# Reading an antibody interface with the molybdopterin synthase sulfur carrier subunit

Our target is the molybdopterin synthase sulfur carrier subunit from Pseudomonadota: MTSKVKILYFASLREAVGCAGEELDLPAGVGTVGALRSHLAARGEGWQALAAGRNVRAALNQKMAGADASLDAGDEVAFFPPVTGG

Our starting binder is an antibody Fv: VH: QVQLQESGPGLVKPSETLSLTCTVSGFLDDVDPYHWVRQAPGKGLEWLGVIYGFTYALYNTPFTSRLTISVDTSKNQFSLKLSSVTAADTAVYYCARDTELGFDHWGQGTLVTVSS VL: EIVLTQSPDFQSVTPKEKVTITCRASQSVDDELHWYQQKPDQSPKLLIKHATTLQSGIPSRFSGSGSGTDFTLTINSLEAEDAATYYCQQGDWSPLTFGQGTKLEIK

Computed backbone of the complex, before any changes:
Amino acid sequence: MTSKVKILYFASLREAVGCAGEELDLPAGVGTVGALRSHLAARGEGWQALAAGRNVRAALNQKMAGADASLDAGDEVAFFPPVTGG
Amino acid sequence: QVQLQESGPGLVKPSETLSLTCTVSGFLDDVDPYHWVRQAPGKGLEWLGVIYGFTYALYNTPFTSRLTISVDTSKNQFSLKLSSVTAADTAVYYCARDTELGFDHWGQGTLVTVSS
Amino acid sequence: EIVLTQSPDFQSVTPKEKVTITCRASQSVDDELHWYQQKPDQSPKLLIKHATTLQSGIPSRFSGSGSGTDFTLTINSLEAEDAATYYCQQGDWSPLTFGQGTKLEIK
């Protein structure tokens, strides 16, 4: 049984990754927002915009979430740049 | 060149819903976030919320139960509804666009007074 | 929430003097700090973005410095038209927050 999450990409991140969102079965060991960012960034190319140290924010189920926030099946994660300032 | 203009009633009765519209004179781009900010008379600036991709809104914590931000793409407008208003909601309301380079475009602001 | 504390709250200044306004964040905001000028009955105007970058069209007498938690807005050789209230604002973490403002008046 796999944990599936919905992922949304906004603003310049949507442009960088080339899609508005996806559903993802979470790989083993990807249990936090930060681990999810690293997993997605490993796809390379435009996905590098999600790499650690890049200027990215996340919301988990419509509340701002830090890298240590735990992911559960059915969660919605949104990624976007900081609201002002880039 | 983008311009933003707030519009709506200047007077709202307590317990009713404050409703404002921001008209964007250029292209309403679903990549850019759109924000509402307010300023009570003689006070500082208070961020209310933002909408991404025309559908995904985040609100400042005190407003999560009362505030709705929405977009009407056919009119190049985004809107604010704040329910159950009190005198504490009297303020100048600004709309602003965020191009990830700060709030570089603001509307002129519209004063909304909550009074019987 | 990230609290931004400006200093001073108010300053009366003479034209051509150098003015320094500080903004201290309750936790690091890296370089995601912006400065705005607001004149009476006007909307805010972006002056400095990302702590140090001057917005297009803003006079070079304005400059910004700092990173992390301590930031400074400097006006070198104050002009009469610079009488206004100045706000710092962090864009690092939601909810977005503004400093309480610094009001500059001309003597």

The prefixes H: and L: mark the heavy and light chains, each numbered sequentially, and target residues have no prefix. All structures and binding outcomes here are computed predictions, not measurements.

Let's walk across the site. H:Tyr52, H:Tyr56 and H:Leu58 cover a largely hydrophobic strand surface around Phe10 and Phe80, while H:Asp30 pairs with Arg14 on a helix. CDR-L3 meets Arg57 and Met64, and both chains reach the target's tail, which runs from Pro81 to Gly86. We compare each variant with the parent sequence, meaning the best design so far.

## H:V50M/H:E100H

With H:V50M/H:E100H, predicted binding is far weaker. In the parent sequence, H:Glu100 hydrogen-bonds to Ser12 and rests against Pro81, while H:Val50 grazes Val83. Histidine may disrupt those bonds, or methionine may crowd the tail, but the variant cannot be placed reliably enough to tell.

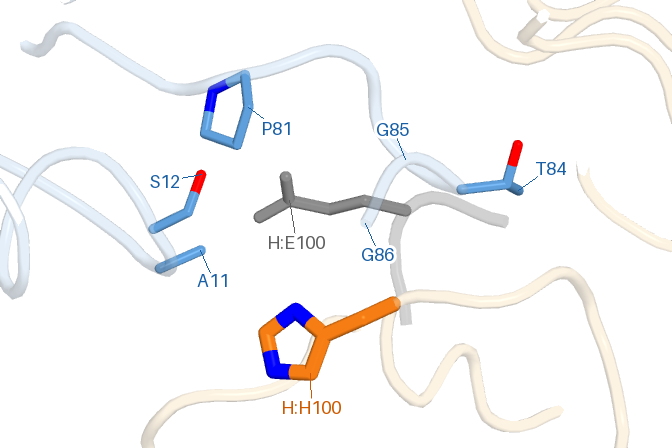
H:E100H, with the old side chain gray, the new one orange, and target residues including Ser12 and Pro81 blue. The close-ups each come from a single predicted structure, whose polar contacts are dashed; the text follows the consensus of the predictions, so the two can differ.

## H:D98L/L:D92Q

The variant H:D98L/L:D92Q ranks lower. Originally, H:Asp98 hydrogen-bonds to the Thr84 backbone and L:Asp92 forms a salt bridge with Arg57. A leucine side chain cannot hydrogen-bond and glutamine has no charge, so either mutation could be responsible. The new geometry is uncertain.

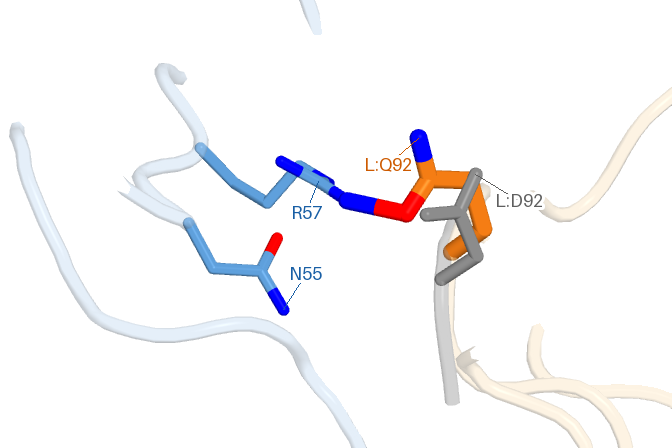
L:D92Q beside Asn55 and Arg57.

## L:S94L

L:S94L is predicted to bind far better. Serine in this CDR-L3 position touches Met64, whereas leucine reaches Phe80 as well. Burying more hydrophobic surface probably outweighs the contacts that H:Tyr56 loses with Ala59 and the Gln62 backbone. This variant becomes the parent sequence.

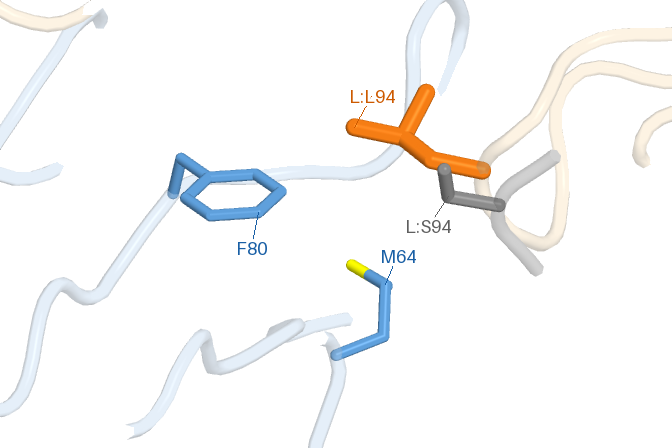
L:S94L with Met64 and Phe80.

## H:D98A

H:D98A is predicted to be tolerated, ranking about the same. The aspartate now lies against Val83, and alanine lies against Thr84 instead. H:Thr99 gains a backbone hydrogen bond with Gly86, perhaps offsetting a lost bond from H:Glu100 to Ser12 and lost packing between L:His34 and Thr84. We keep aspartate.

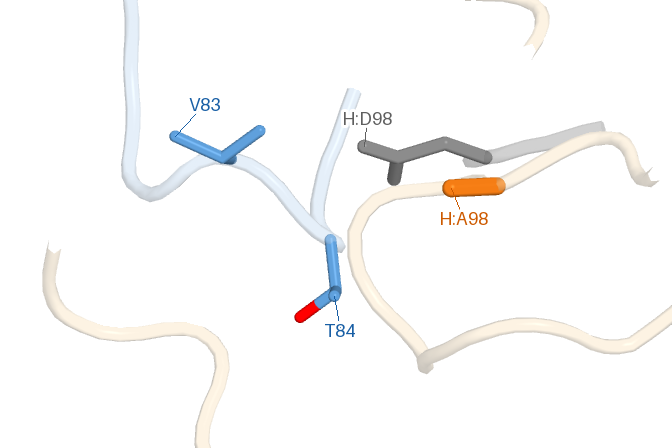
H:D98A near Val83 and Thr84.

## H:Y52L/H:F103M

H:Y52L/H:F103M comes out ahead in the prediction. In CDR-H2, leucine keeps tyrosine's contacts with Phe10 and Phe80 and adds Val83. In CDR-H3, methionine meets Thr84 where phenylalanine met Val83. H:Pro33 also reaches Val83, and H:Tyr56 recovers its lost contacts, although hydrogen bonds to Ser12 and Val83 disappear elsewhere.

Replacing rigid rings may let the tail settle more snugly, but we cannot divide the credit. Both mutations go forward.

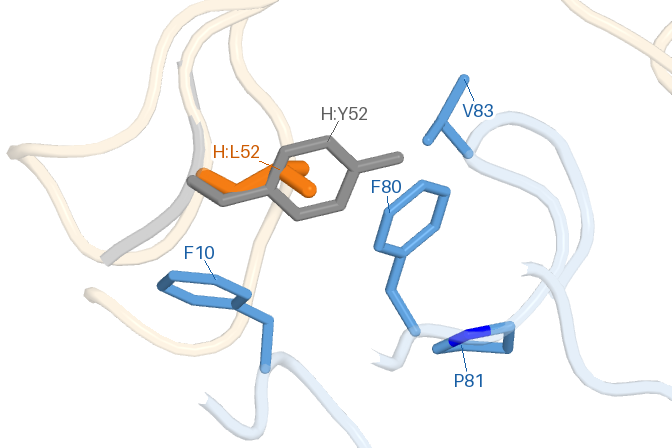
H:Y52L among Phe10, Phe80 and Val83.

## H:L52I/H:L101D

H:L52I/H:L101D is predicted to bind worse. Isoleucine holds Phe10 and Phe80 but loses Val83, and H:Val31 leaves Glu15. H:Asp101 sits closer to Gly85 than leucine did and hydrogen-bonds to the Gly86 backbone, apparently without compensating. The parent sequence stands.

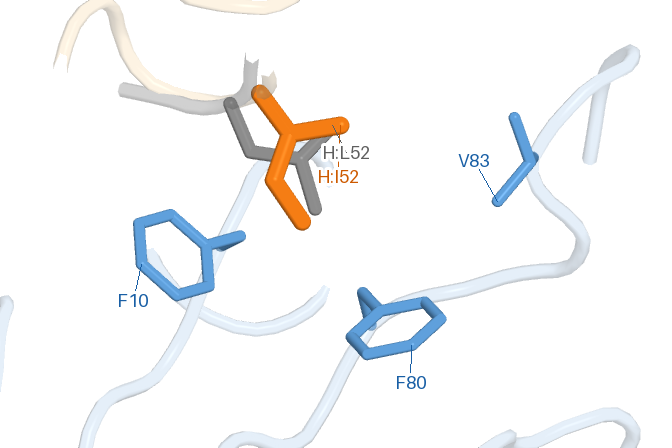
H:L52I with Phe10, Phe80 and Val83.

## H:L52Y/H:G53Q

H:L52Y/H:G53Q ranks far lower. Where glycine only skimmed the surface, glutamine contacts Phe10 and hydrogen-bonds to Arg14. However, both H:Tyr52 and H:Pro33 miss Val83. That fits a preference for leucine here, though replacing a flexible glycine could also strain the loop.

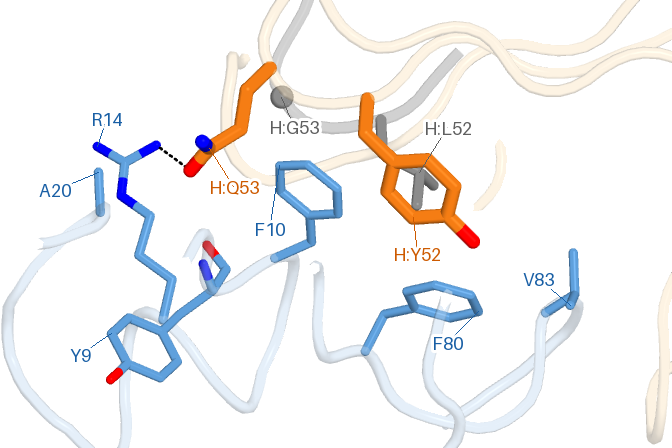
H:L52Y/H:G53Q near Phe10, Arg14, Phe80 and Val83.

## H:L52P/L:E32R

H:L52P/L:E32R is predicted to be severely damaging. There is no dependable bound structure, so we reason from the parent sequence. Proline could distort the loop that covers Phe10 and Phe80. Arginine replaces a glutamate that contacts Asn55 and Pro82, and might be repelled by Arg57.

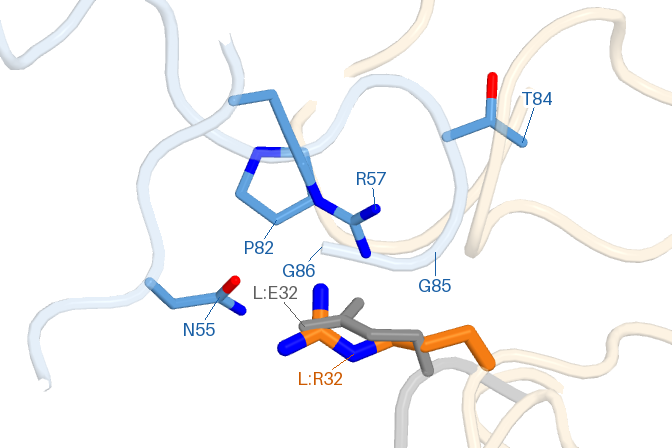
L:E32R beside Asn55, Arg57 and Pro82.

## H:D98A in the current parent sequence

This time, H:D98A leaves predicted binding essentially unchanged. Alanine still touches Thr84 but gives up aspartate's hydrogen bonds to the Thr84 and Gly85 backbone. L:His50 loses its bond to Gly85, while L:His34 gains one to Thr84. The carboxylate seems dispensable, but alanine offers no gain and is not kept.

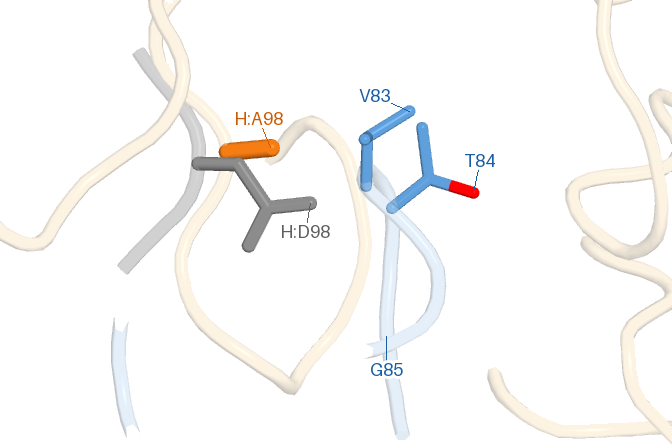
H:D98A with Val83, Thr84 and Gly85.

## H:L58F/L:G91E

H:L58F/L:G91E falls far behind in the prediction. In the parent sequence, H:Leu58 fits against Gln62 and Phe80, and L:Gly91 brushes Pro82 and Thr84. Both mutations add bulk, so crowding is plausible, although the model offers no trustworthy arrangement to confirm it.

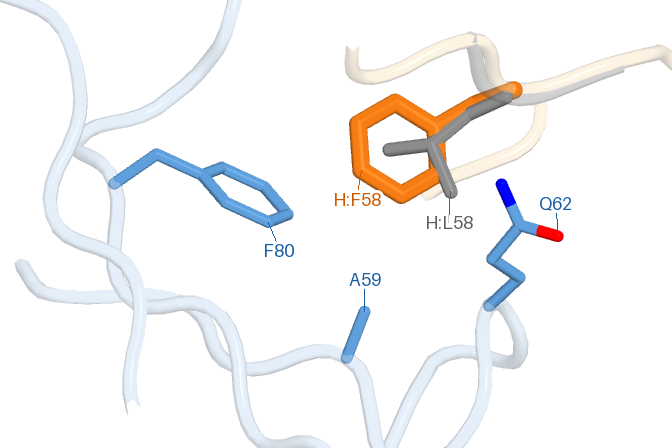
H:L58F laid onto the parent sequence's pose, with Ala59, Gln62 and Phe80.

## L:E32D

Predicted binding is weaker with L:E32D. The CDR-L1 glutamate hydrogen-bonds to Asn55 and leans on Pro82, and the shorter aspartate trades both for a salt bridge with Arg57. Since the charge is the same, reach probably matters here. Notice that a new salt bridge need not improve a design.

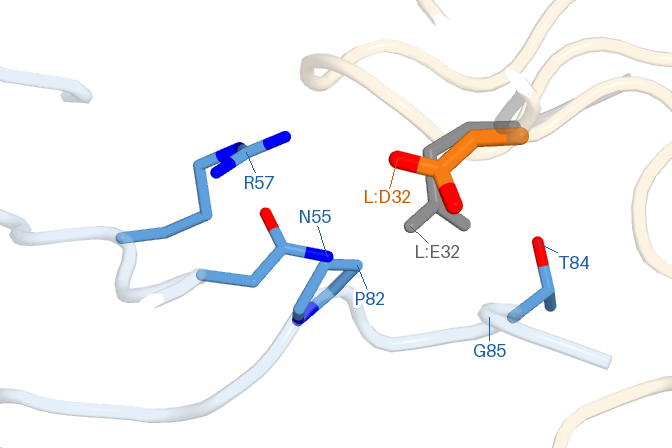
L:E32D among Asn55, Arg57 and Pro82.

## L:L94D

L:L94D is predicted to bind far worse. Aspartate still touches Met64, but holding a charge against that nonpolar side chain likely carries a desolvation cost. The interface also loosens elsewhere: H:Pro33 leaves Val83, H:Ala57 loses its backbone bond to Gln62, and L:Trp93 leaves Ala65. Leucine stays.

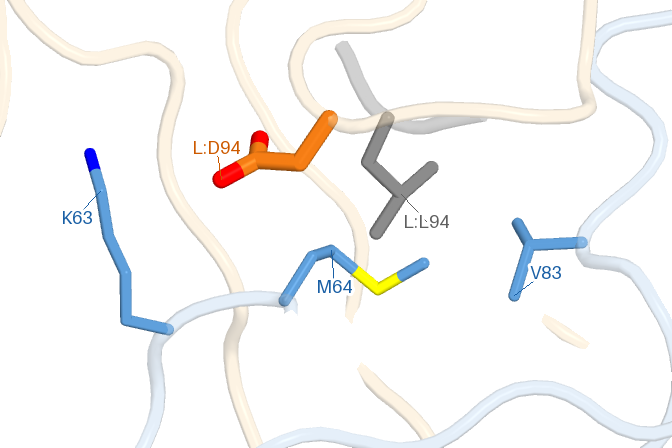
L:L94D near Lys63, Met64 and Val83.

## H:M103H/L:E32I

H:M103H/L:E32I ranks about level with the parent sequence. Histidine gives up methionine's Thr84 contact and finds no stable partner, while isoleucine keeps Pro82 but cannot bond to Asn55. L:His34 gains a bond to Thr84, and H:Ala57 loses its bond to Gln62.

Set beside L:E32D, this suggests that covering Pro82 matters more than bonding to Asn55, though the paired mutation clouds the comparison. Neither change is kept.

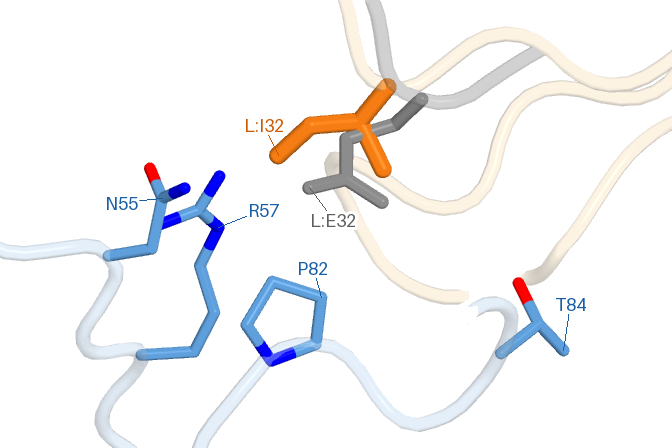
L:E32I with Asn55, Arg57 and Pro82.

## H:D98E/L:H34A

H:D98E/L:H34A comes out behind in the prediction. Glutamate retains the bond to the Thr84 backbone but not to Gly85, and alanine loses histidine's faint contact with Thr84. L:Gln89 also loses its Thr84 bond, although L:His50 gains a backbone bond with Gly85. Together, the mutations may cradle the tail less well.

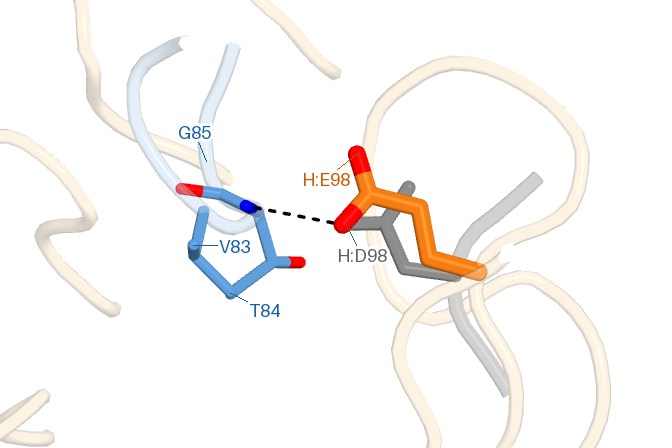
H:D98E beside Val83, Thr84 and Gly85.

## H:V31K/H:D98N

H:V31K/H:D98N ranks higher. Like valine, lysine rests against Glu15, and its positive charge may help, though no salt bridge appears. Asparagine adds packing against Val83 and bonds to the backbone of Gly85 and Gly86, where aspartate bonded to Thr84 and Gly85. An amide both donates and accepts hydrogen bonds, which may suit this exposed backbone. Either mutation could explain the gain, and we keep both.

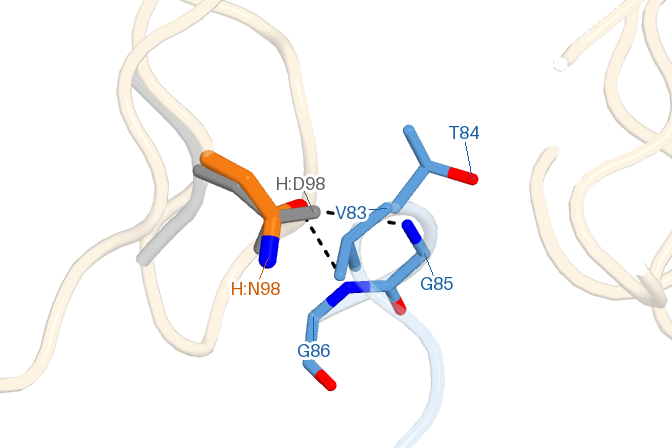
H:D98N along Val83, Thr84, Gly85 and Gly86.

## L:H50I/L:D92T

L:H50I/L:D92T is predicted to be damaging. Isoleucine loses histidine's hold on Gly85, and threonine keeps the backbone bond to Arg57 but forfeits the salt bridge. H:Asn98 also loses its bonds to the tail. New tail contacts from H:Leu101, H:Gly102 and L:His34 apparently fall short, so the parent sequence remains.

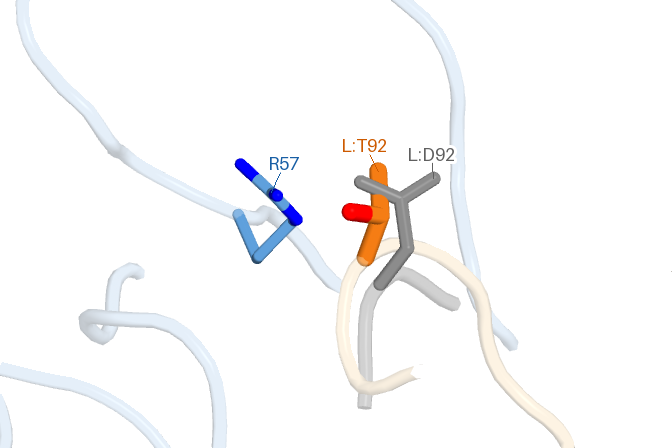
L:D92T beside Arg57.

## What this target wants from a binder

The best design carries L:S94L, H:Y52L/H:F103M and H:V31K/H:D98N. It ranks far above the start, and its interface is modelled with confidence.

Here is its sequence: VH: QVQLQESGPGLVKPSETLSLTCTVSGFLDDKDPYHWVRQAPGKGLEWLGVILGFTYALYNTPFTSRLTISVDTSKNQFSLKLSSVTAADTAVYYCARNTELGMDHWGQGTLVTVSS VL: EIVLTQSPDFQSVTPKEKVTITCRASQSVDDELHWYQQKPDQSPKLLIKHATTLQSGIPSRFSGSGSGTDFTLTINSLEAEDAATYYCQQGDWLPLTFGQGTKLEIK

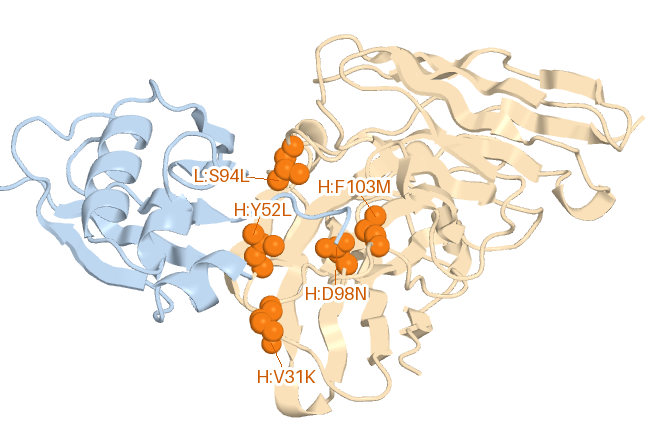
The whole final complex, with the target pale blue, the binder pale orange, and side chains that differ from the start as orange spheres.

The predictions favor hydrophobic cover over Phe10, Met64, Phe80 and Val83. The clearest case is L:Leu94, which far outranks both serine and aspartate. H:Pro33, H:Leu52, H:Tyr56, H:Leu58, L:Trp93 and L:Leu96 complete that cover.

Along the tail, the favored design offers hydrogen-bonding side chains in H:His35, H:Asn98, L:His50 and L:Gln89, with H:Met103 against Thr84. Around these, it pairs H:Asp30 with Arg14 and L:Asp92 with Arg57, sets H:Lys31 against Glu15, and reaches Pro82 with L:Glu32.

The predictions argue against an acid beside Met64 and against shortening L:Glu32 to aspartate. More tentatively, since these mutations come in pairs, they discourage enlarging H:Gly53 or L:Gly91, replacing H:Leu52, and removing the charge of L:Asp92. Throughout, they seem to reward a side chain that fits its surroundings more than one that simply adds a contact.